# Mutating a minibinder against ribose-5-phosphate isomerase

The target is an archaeal ribose-5-phosphate isomerase.

Target sequence: MEKEVSTIFLASDHAGFALKEKIKDYLILKGYTIFDFGPFKFNKDDDYSDYAFNVAEKVVKSKDCLGVLICGSAAGMCIAANKVSGARAIAAYDSCISKLAREYNNANILCLSSRFISEDKNKKILDAFLKARFSNAERHKRRINKIEVYEKKHG

Starting binder: DEEEEREILVKLQRALNPLLRANGDRIIDTRYRAEGLGKAEREALLKTPKREERMILRIVRAVNRRLRRHIHQ

This is the structural model for those sequences.
Amino acid sequence: MEKEVSTIFLASDHAGFALKEKIKDYLILKGYTIFDFGPFKFNKDDDYSDYAFNVAEKVVKSKDCLGVLICGSAAGMCIAANKVSGARAIAAYDSCISKLAREYNNANILCLSSRFISEDKNKKILDAFLKARFSNAERHKRRINKIEVYEKKHG
Amino acid sequence: DEEEEREILVKLQRALNPLLRANGDRIIDTRYRAEGLGKAEREALLKTPKREERMILRIVRAVNRRLRRHIHQ
Repeated sequence: MEKEVSTIFLASDHAGFALKEKIKDYLILKGYTIFDFGPFKFNKDDDYSDYAFNVAEKVVKSKDCLGVLICGSAAGMCIAANKVSGARAIAAYDSCISKLAREYNNANILCLSSRFISEDKNKKILDAFLKARFSNAERHKRRINKIEVYEKKHG
Repeated sequence: DEEEEREILVKLQRALNPLLRANGDRIIDTRYRAEGLGKAEREALLKTPKREERMILRIVRAVNRRLRRHIHQ
């Protein structure tokens, strides 16, 4: 099966470490190229923003890629990733929201919760995110462009 | 055979990940340490780690193209 998105930039913090390793294996089996920014062993003292910045910076400069970030609630990863100009991160707790974020908002980073969402449900959320495509509707492009203009003025 | 090649390619991806992370950390650290410098000086300091980034990503992309041939063509 050929997929338009071929590359996933992946990271977690300590809270998401176990899930990240399972998601990585899952995605490799599905044929994605995985760039894993860590952690590579459990580290309770890590800071989620460092991982989020690494992933987001690669996503915004790369083609045919998406980012996946995992922490306890997904909120911190999402907040940090969205500070990178061009990043459009979403914390998604169900597959419908992850699909719509891709289709309507051209989200390029998915943030998953290891604490509140089961592994199986996170895989469904992830699958919906990866299968969906940006609609290219003019109203959605216009709204996204306003964000991009704001970033240029204030970045 | 195809399965053996696939397993080798997966191992290669996993070996590259720590290298990519170290490069990413270096870029972020370099930007932090260059925060008082002029734009030209900052760009000069980032030249080498960004070149390394491009090389690493190019290698991983080549691995991805080869791996995709083994996934449901």

All structures and binding outcomes here are computed predictions, not measurements.

## p.Arg21Ala and p.Glu53Asp

What happens when the starting binder, our first template, receives p.Arg21Ala in helix 1 and p.Glu53Asp in helix 2? The modelled interaction gets weaker, so the template stays. Neither design is placed reliably on the target, leaving no contacts to explain the difference.

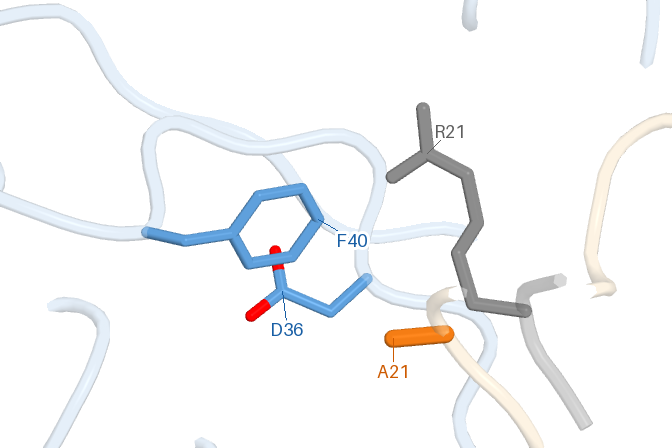
The p.Arg21Ala site, with the old side chain gray, the new one orange and target Asp36 and Phe40 blue. Throughout, dashed lines are the polar contacts of just the one model drawn; the text goes by what most predictions agree on, which may be fewer bonds.

## p.Asn64Gln and p.His72Leu

How do p.Asn64Gln and p.His72Leu, both in helix 2, fare? They weaken the modelled interaction and are dropped. The binder's position remains uncertain, as does the cause.

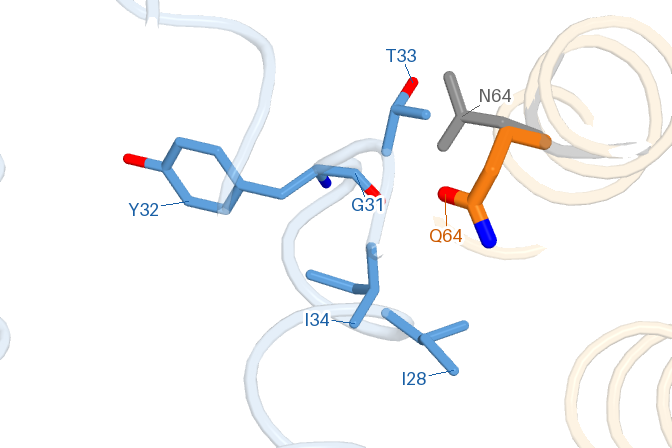
The p.Asn64Gln site with target Ile28, Thr33 and Ile34.

## p.Leu57Met and p.Val60Ile

Do the conservative helix 2 mutations p.Leu57Met and p.Val60Ile matter? The modelled interaction gets much stronger, and this mutant becomes the template. The previously unsettled binder now docks, with Met57 against target Phe9 and Phe35, and Ile60 against Phe35. Flexible methionine and bulkier isoleucine plausibly fit this aromatic patch better, though their contributions cannot be separated.

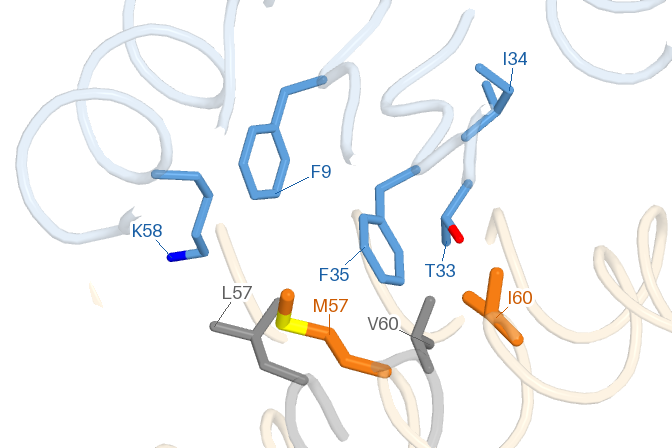
Mutations p.Leu57Met and p.Val60Ile with target Phe9 and Phe35.

## p.Ile27Tyr, p.Glu53Gln and p.Arg61Gly

What follows from p.Ile27Tyr in helix 1, with p.Glu53Gln and p.Arg61Gly in helix 2? A much weaker modelled interaction leaves the template unchanged. Binder Ile27 has no consistent partner, but Glu53 forms a salt bridge with target Lys58, and Arg61 rests on target Thr33. Removing that charge and putting flexible glycine in a helix could each explain why reliable docking disappears.

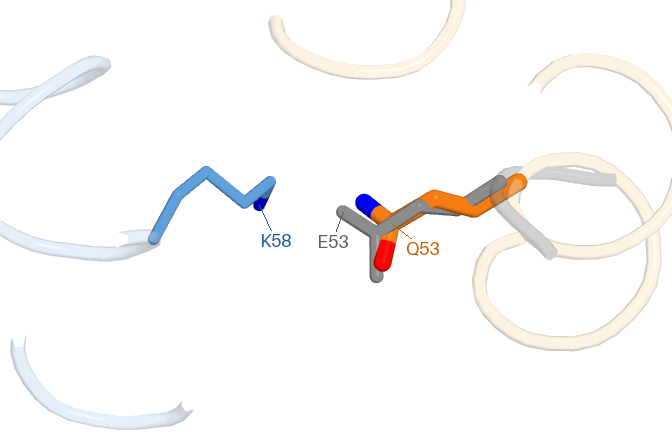
The p.Glu53Gln site with target Lys58.

## p.Pro18Met and p.Arg68His

What about p.Pro18Met in helix 1 and p.Arg68His in helix 2? The modelled interaction strengthens, and both are kept. Binder Met18 touches target Phe40 as proline did, but may favor a more regular helix. Binder His68 retains the contact with target Gly31 and adds a hydrogen bond to the neighboring Tyr32 backbone. Elsewhere, binder Arg14 gains a hydrogen bond to the target's Phe40 backbone, and binder Arg61 meets target Phe35.

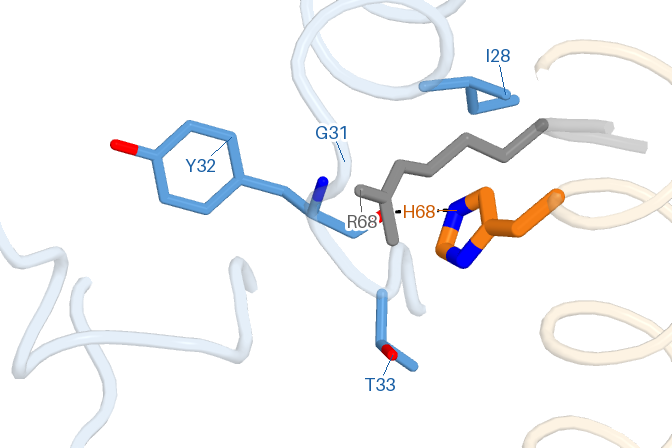
The p.Arg68His site with target Gly31 and Tyr32.

## p.Met18Arg, p.Asp25Met and p.Arg61Gly

How does the template respond to p.Met18Arg, p.Asp25Met and p.Arg61Gly? Its modelled interaction weakens sharply, and the mutant is discarded. In the template, these positions respectively touch target Phe40, hydrogen-bond to target Asn54 and lie against target Phe35. The mutant has no dependable placement, and any of these mutations could be responsible.

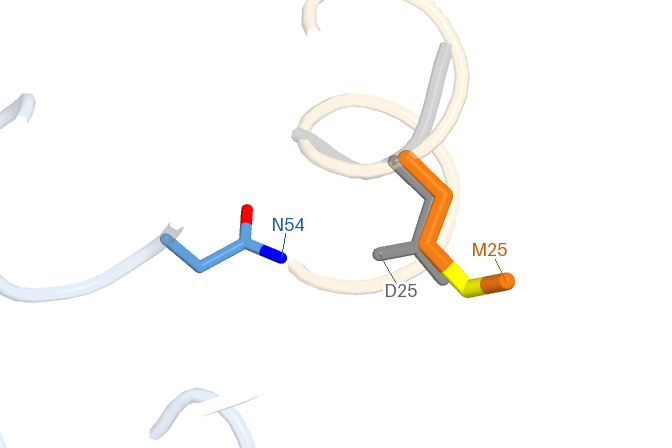
The p.Asp25Met site with target Asn54.

## p.Leu20Gly and p.Glu53Phe

Where do p.Leu20Gly and p.Glu53Phe lead? The modelled interaction becomes far weaker, so neither is kept. Glycine removes binder Leu20's hydrophobic contact with target Phe35 and Phe37, while phenylalanine cannot form the salt bridge to target Lys58. Either loss might account for the now uncertain docking.

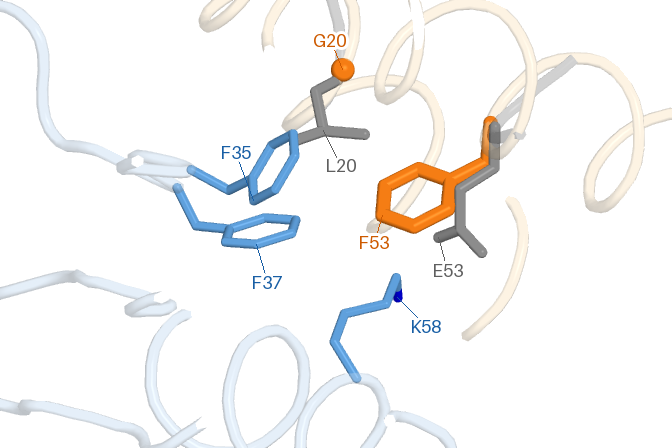
Mutations p.Leu20Gly and p.Glu53Phe with target Phe35, Phe37 and Lys58.

## p.Asn17Ser, p.Ile71Met and p.His72Asn

What comes of p.Asn17Ser in helix 1, plus p.Ile71Met and p.His72Asn at the end of helix 2? The modelled interaction gets stronger, making this the template. Binder Ser17 still touches target Asp36 and Phe40 but loses asparagine's hydrogen bond to the Asp36 backbone.

Where binder Ile71 and His72 only grazed the surface, Met71 nestles against target Asp25, Ile28 and Leu29, and Asn72 hydrogen-bonds to that leucine's backbone. Binder His68 also gains bonds to the backbone of target Ile28 and Leu29. These additions probably outweigh the lost bond.

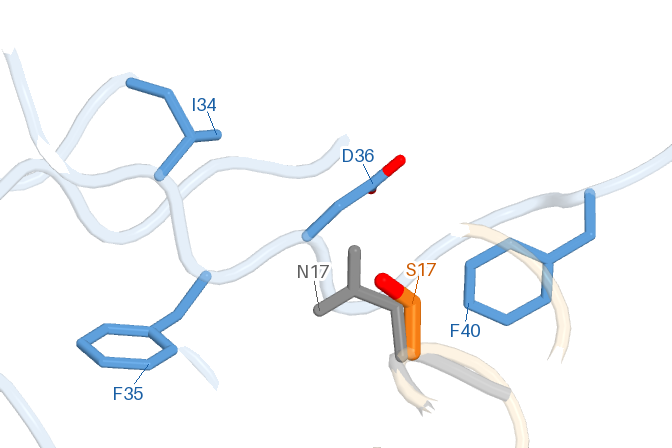
The p.Asn17Ser site with target Asp36 and Phe40.

## p.Arg14Leu and p.His68Ile

How do the hydrophobic replacements p.Arg14Leu and p.His68Ile perform? They greatly weaken the modelled interaction and are dropped. Their respective contacts with target Phe40 and Gly31 survive, but isoleucine cannot reproduce histidine's hydrogen bonds to the target backbone, and binder Asn72 loses its bond too. That polar network is the likelier explanation.

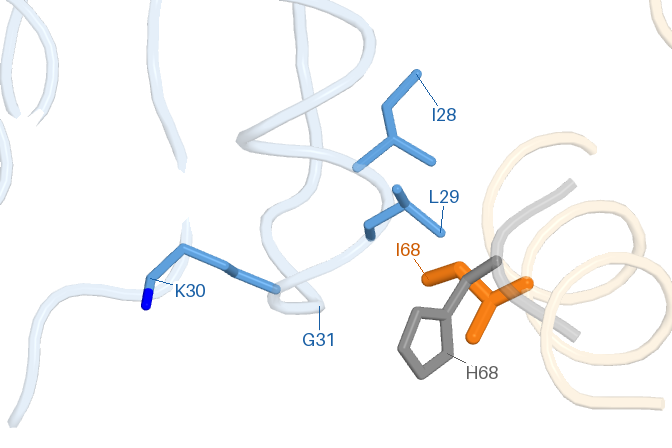
The p.His68Ile site with target Ile28, Leu29 and Gly31.

## p.Leu20Met and p.Glu53Ala

What if p.Leu20Met accompanies p.Glu53Ala? The modelled interaction is much weaker, and the template stands. No clear docking remains. Methionine is hydrophobic but may fit target Phe35 and Phe37 less well than leucine, while alanine gives up the salt bridge to target Lys58.

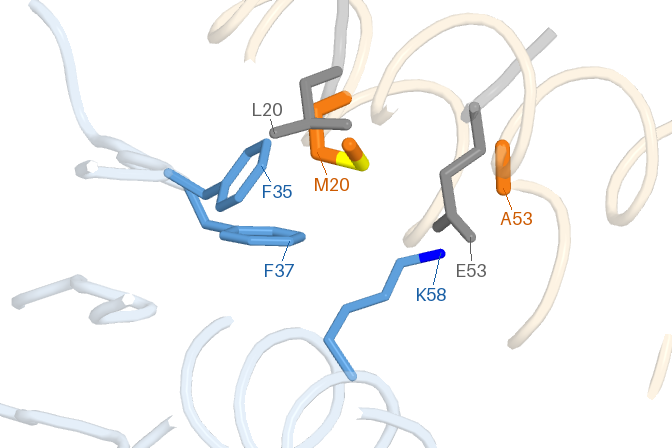
Mutations p.Leu20Met and p.Glu53Ala with target Phe35, Phe37 and Lys58.

## p.Ser17Thr and p.Arg21Phe

Do p.Ser17Thr and p.Arg21Phe help or hurt? The modelled interaction weakens greatly, so both are set aside. Binder Arg21 lies against target Phe37, Phe40 and Tyr51 and hydrogen-bonds to the Phe37 backbone, which a phenylalanine side chain cannot do. Branched threonine might also crowd serine's place beside target Asp36 and Phe40, but the mutant's position is too uncertain to tell.

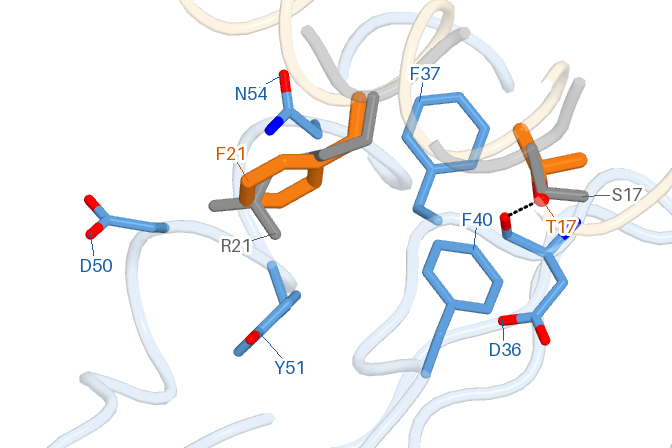
Mutations p.Ser17Thr and p.Arg21Phe with target Asp36, Phe37, Phe40 and Tyr51.

## p.Met18Val and p.His68Tyr

What do p.Met18Val and p.His68Tyr bring? A weaker modelled interaction, so neither carries forward. Valine keeps the contact with target Phe40. Tyrosine touches target Leu29 and Gly31, but the hydrogen bonds from binder positions 68 and 72 vanish, again suggesting that packing cannot replace them.

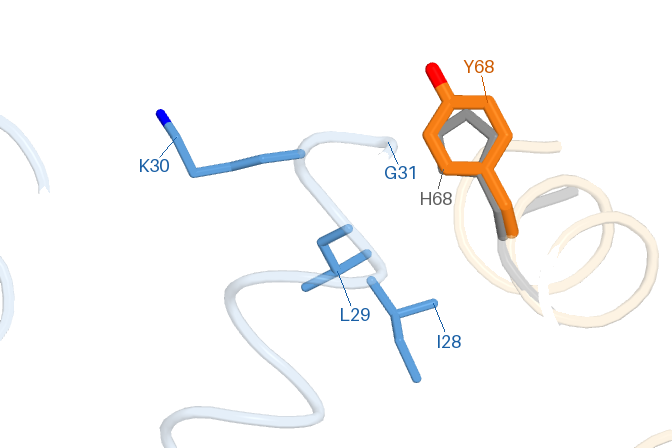
The p.His68Tyr site with target Ile28, Leu29 and Gly31.

## p.Leu20Asp and p.Glu53Phe

How does p.Leu20Asp fare alongside p.Glu53Phe? The modelled interaction gets far weaker, and the template is retained. Aspartate puts a charge where leucine met target Phe35 and Phe37, and phenylalanine removes the charge facing target Lys58. Either could explain why the binder no longer settles.

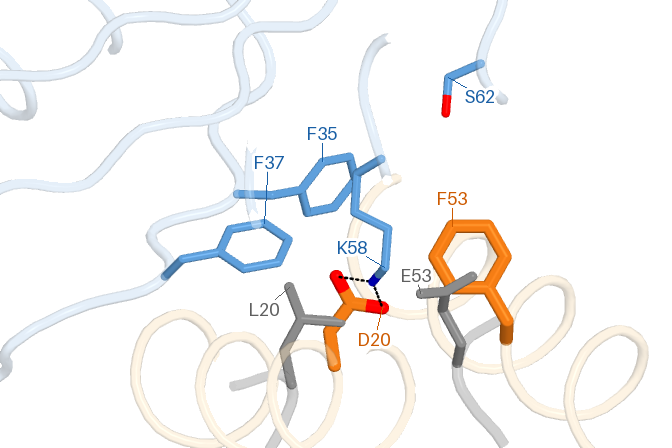
Mutations p.Leu20Asp and p.Glu53Phe with target Phe35, Phe37 and Lys58.

## p.Arg14Val and p.Arg21Gly

What is the effect of p.Arg14Val with p.Arg21Gly? This mutant's modelled interaction is much weaker, and it is dropped. Both positions lose their contact with target Phe40, and the binder shifts, its Gly21 making a backbone-to-backbone hydrogen bond with target Asp36. Despite some new contacts, those with target Phe53, Asn54 and Lys58 suffer, suggesting that binder Arg21 helps set the docking position.

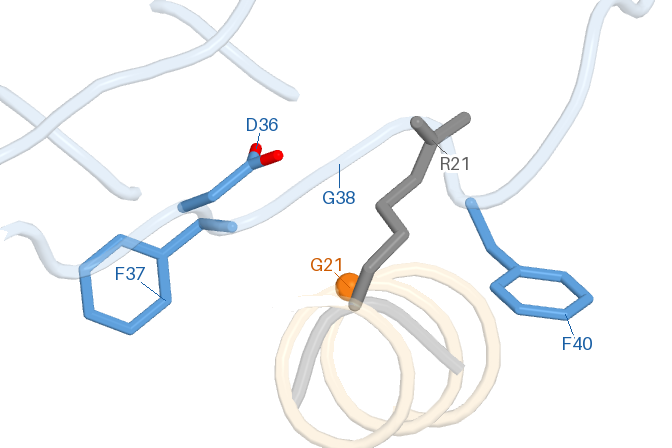
The p.Arg21Gly site with target Asp36, Phe37 and Phe40.

## p.Gln13Asp and p.Ile27Gln

What do p.Gln13Asp and p.Ile27Gln do in helix 1? They strengthen the modelled interaction and join the template. The old residues only brushed the target, whereas Asp13 forms a salt bridge with target Lys24 and Gln27 hydrogen-bonds to target Lys58. Giving these lysines polar partners probably explains the gain.

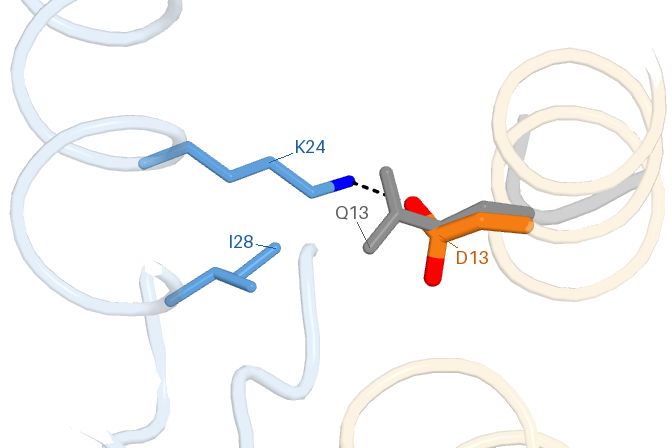
The p.Gln13Asp site with target Lys24 and Ile28.

## p.Arg14Leu, p.Leu19Gln and p.Arg31Lys

How about p.Arg14Leu, p.Leu19Gln and p.Arg31Lys, all in helix 1? The modelled interaction is about unchanged, so the template stays. Binder Leu14 touches target Phe40 without arginine's hydrogen bond, position 19 still lacks a regular partner, and Lys31 preserves the salt bridge to target Glu57.

Binder Ser17 loses its contact with target Asp36, and binder Gln27 its bond to target Lys58. Less repulsion from target Lys61, and new packing of binder Ile28 against target Glu57, may compensate.

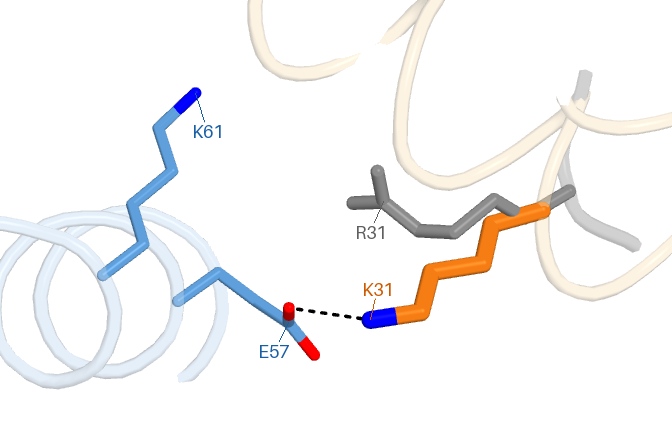
The p.Arg31Lys site with target Glu57 and Lys61.

## p.Arg14Leu and p.Asp25Thr

And when p.Arg14Leu is paired with p.Asp25Thr? The modelled interaction gets weaker, and neither is adopted. Leucine again touches target Phe40 without a hydrogen bond, while threonine merely skims target Asn54, aspartate's hydrogen-bond partner. Binder Ser17, Gln27 and Met71 also lose contacts. Since the previous mutant tolerates p.Arg14Leu, suspicion falls on p.Asp25Thr, although it is never tested alone.

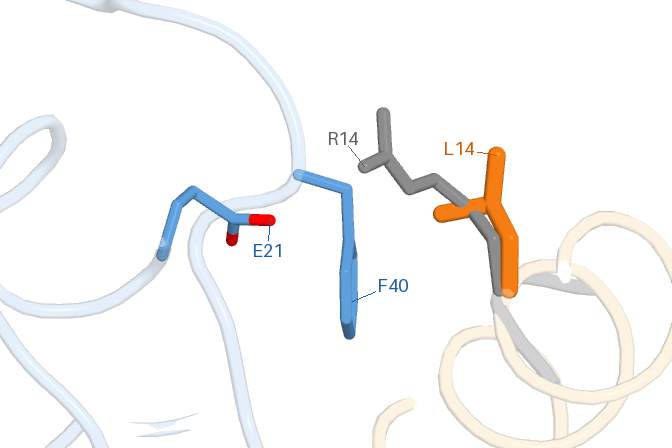
The p.Arg14Leu site with target Glu21 and Phe40.

## What this target wants from a binder

The best design is the template completed by p.Gln13Asp and p.Ile27Gln, with a confidently predicted interface and a far stronger modelled interaction than the start.

Final binder: DEEEEREILVKLDRALSMLLRANGDRQIDTRYRAEGLGKAEREALLKTPKREERMIMRIIRAVNRRLHRHMNQ

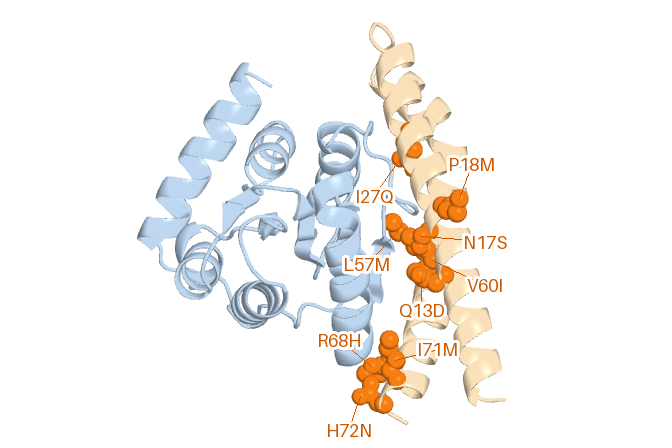
The final complex, with the target pale blue, the binder pale orange and side chains that differ from the start as orange spheres.

The predictions favor covering the target's aromatic residues: hydrophobic binder Leu20, Met57 and Ile60 over target Phe9, Phe35 and Phe37, with binder Met18 and the long, hydrogen-bonding Arg21 against target Phe40. Near the binder's C-terminus, they favor Met71 for packing and polar His68 and Asn72 for bonding to the target backbone.

Around this core, they favor complementary polar partners: binder Asp13 for target Lys24, Asp25 for target Asn54, Gln27 and Glu53 for target Lys58, and a positive residue at 31 for target Glu57.

They disfavor isoleucine or tyrosine at binder position 68, glycine at helical contact sites, and replacing binder Leu20, Arg21, Asp25 or Glu53. Because the mutations always come in groups, each of these single-position preferences remains an inference.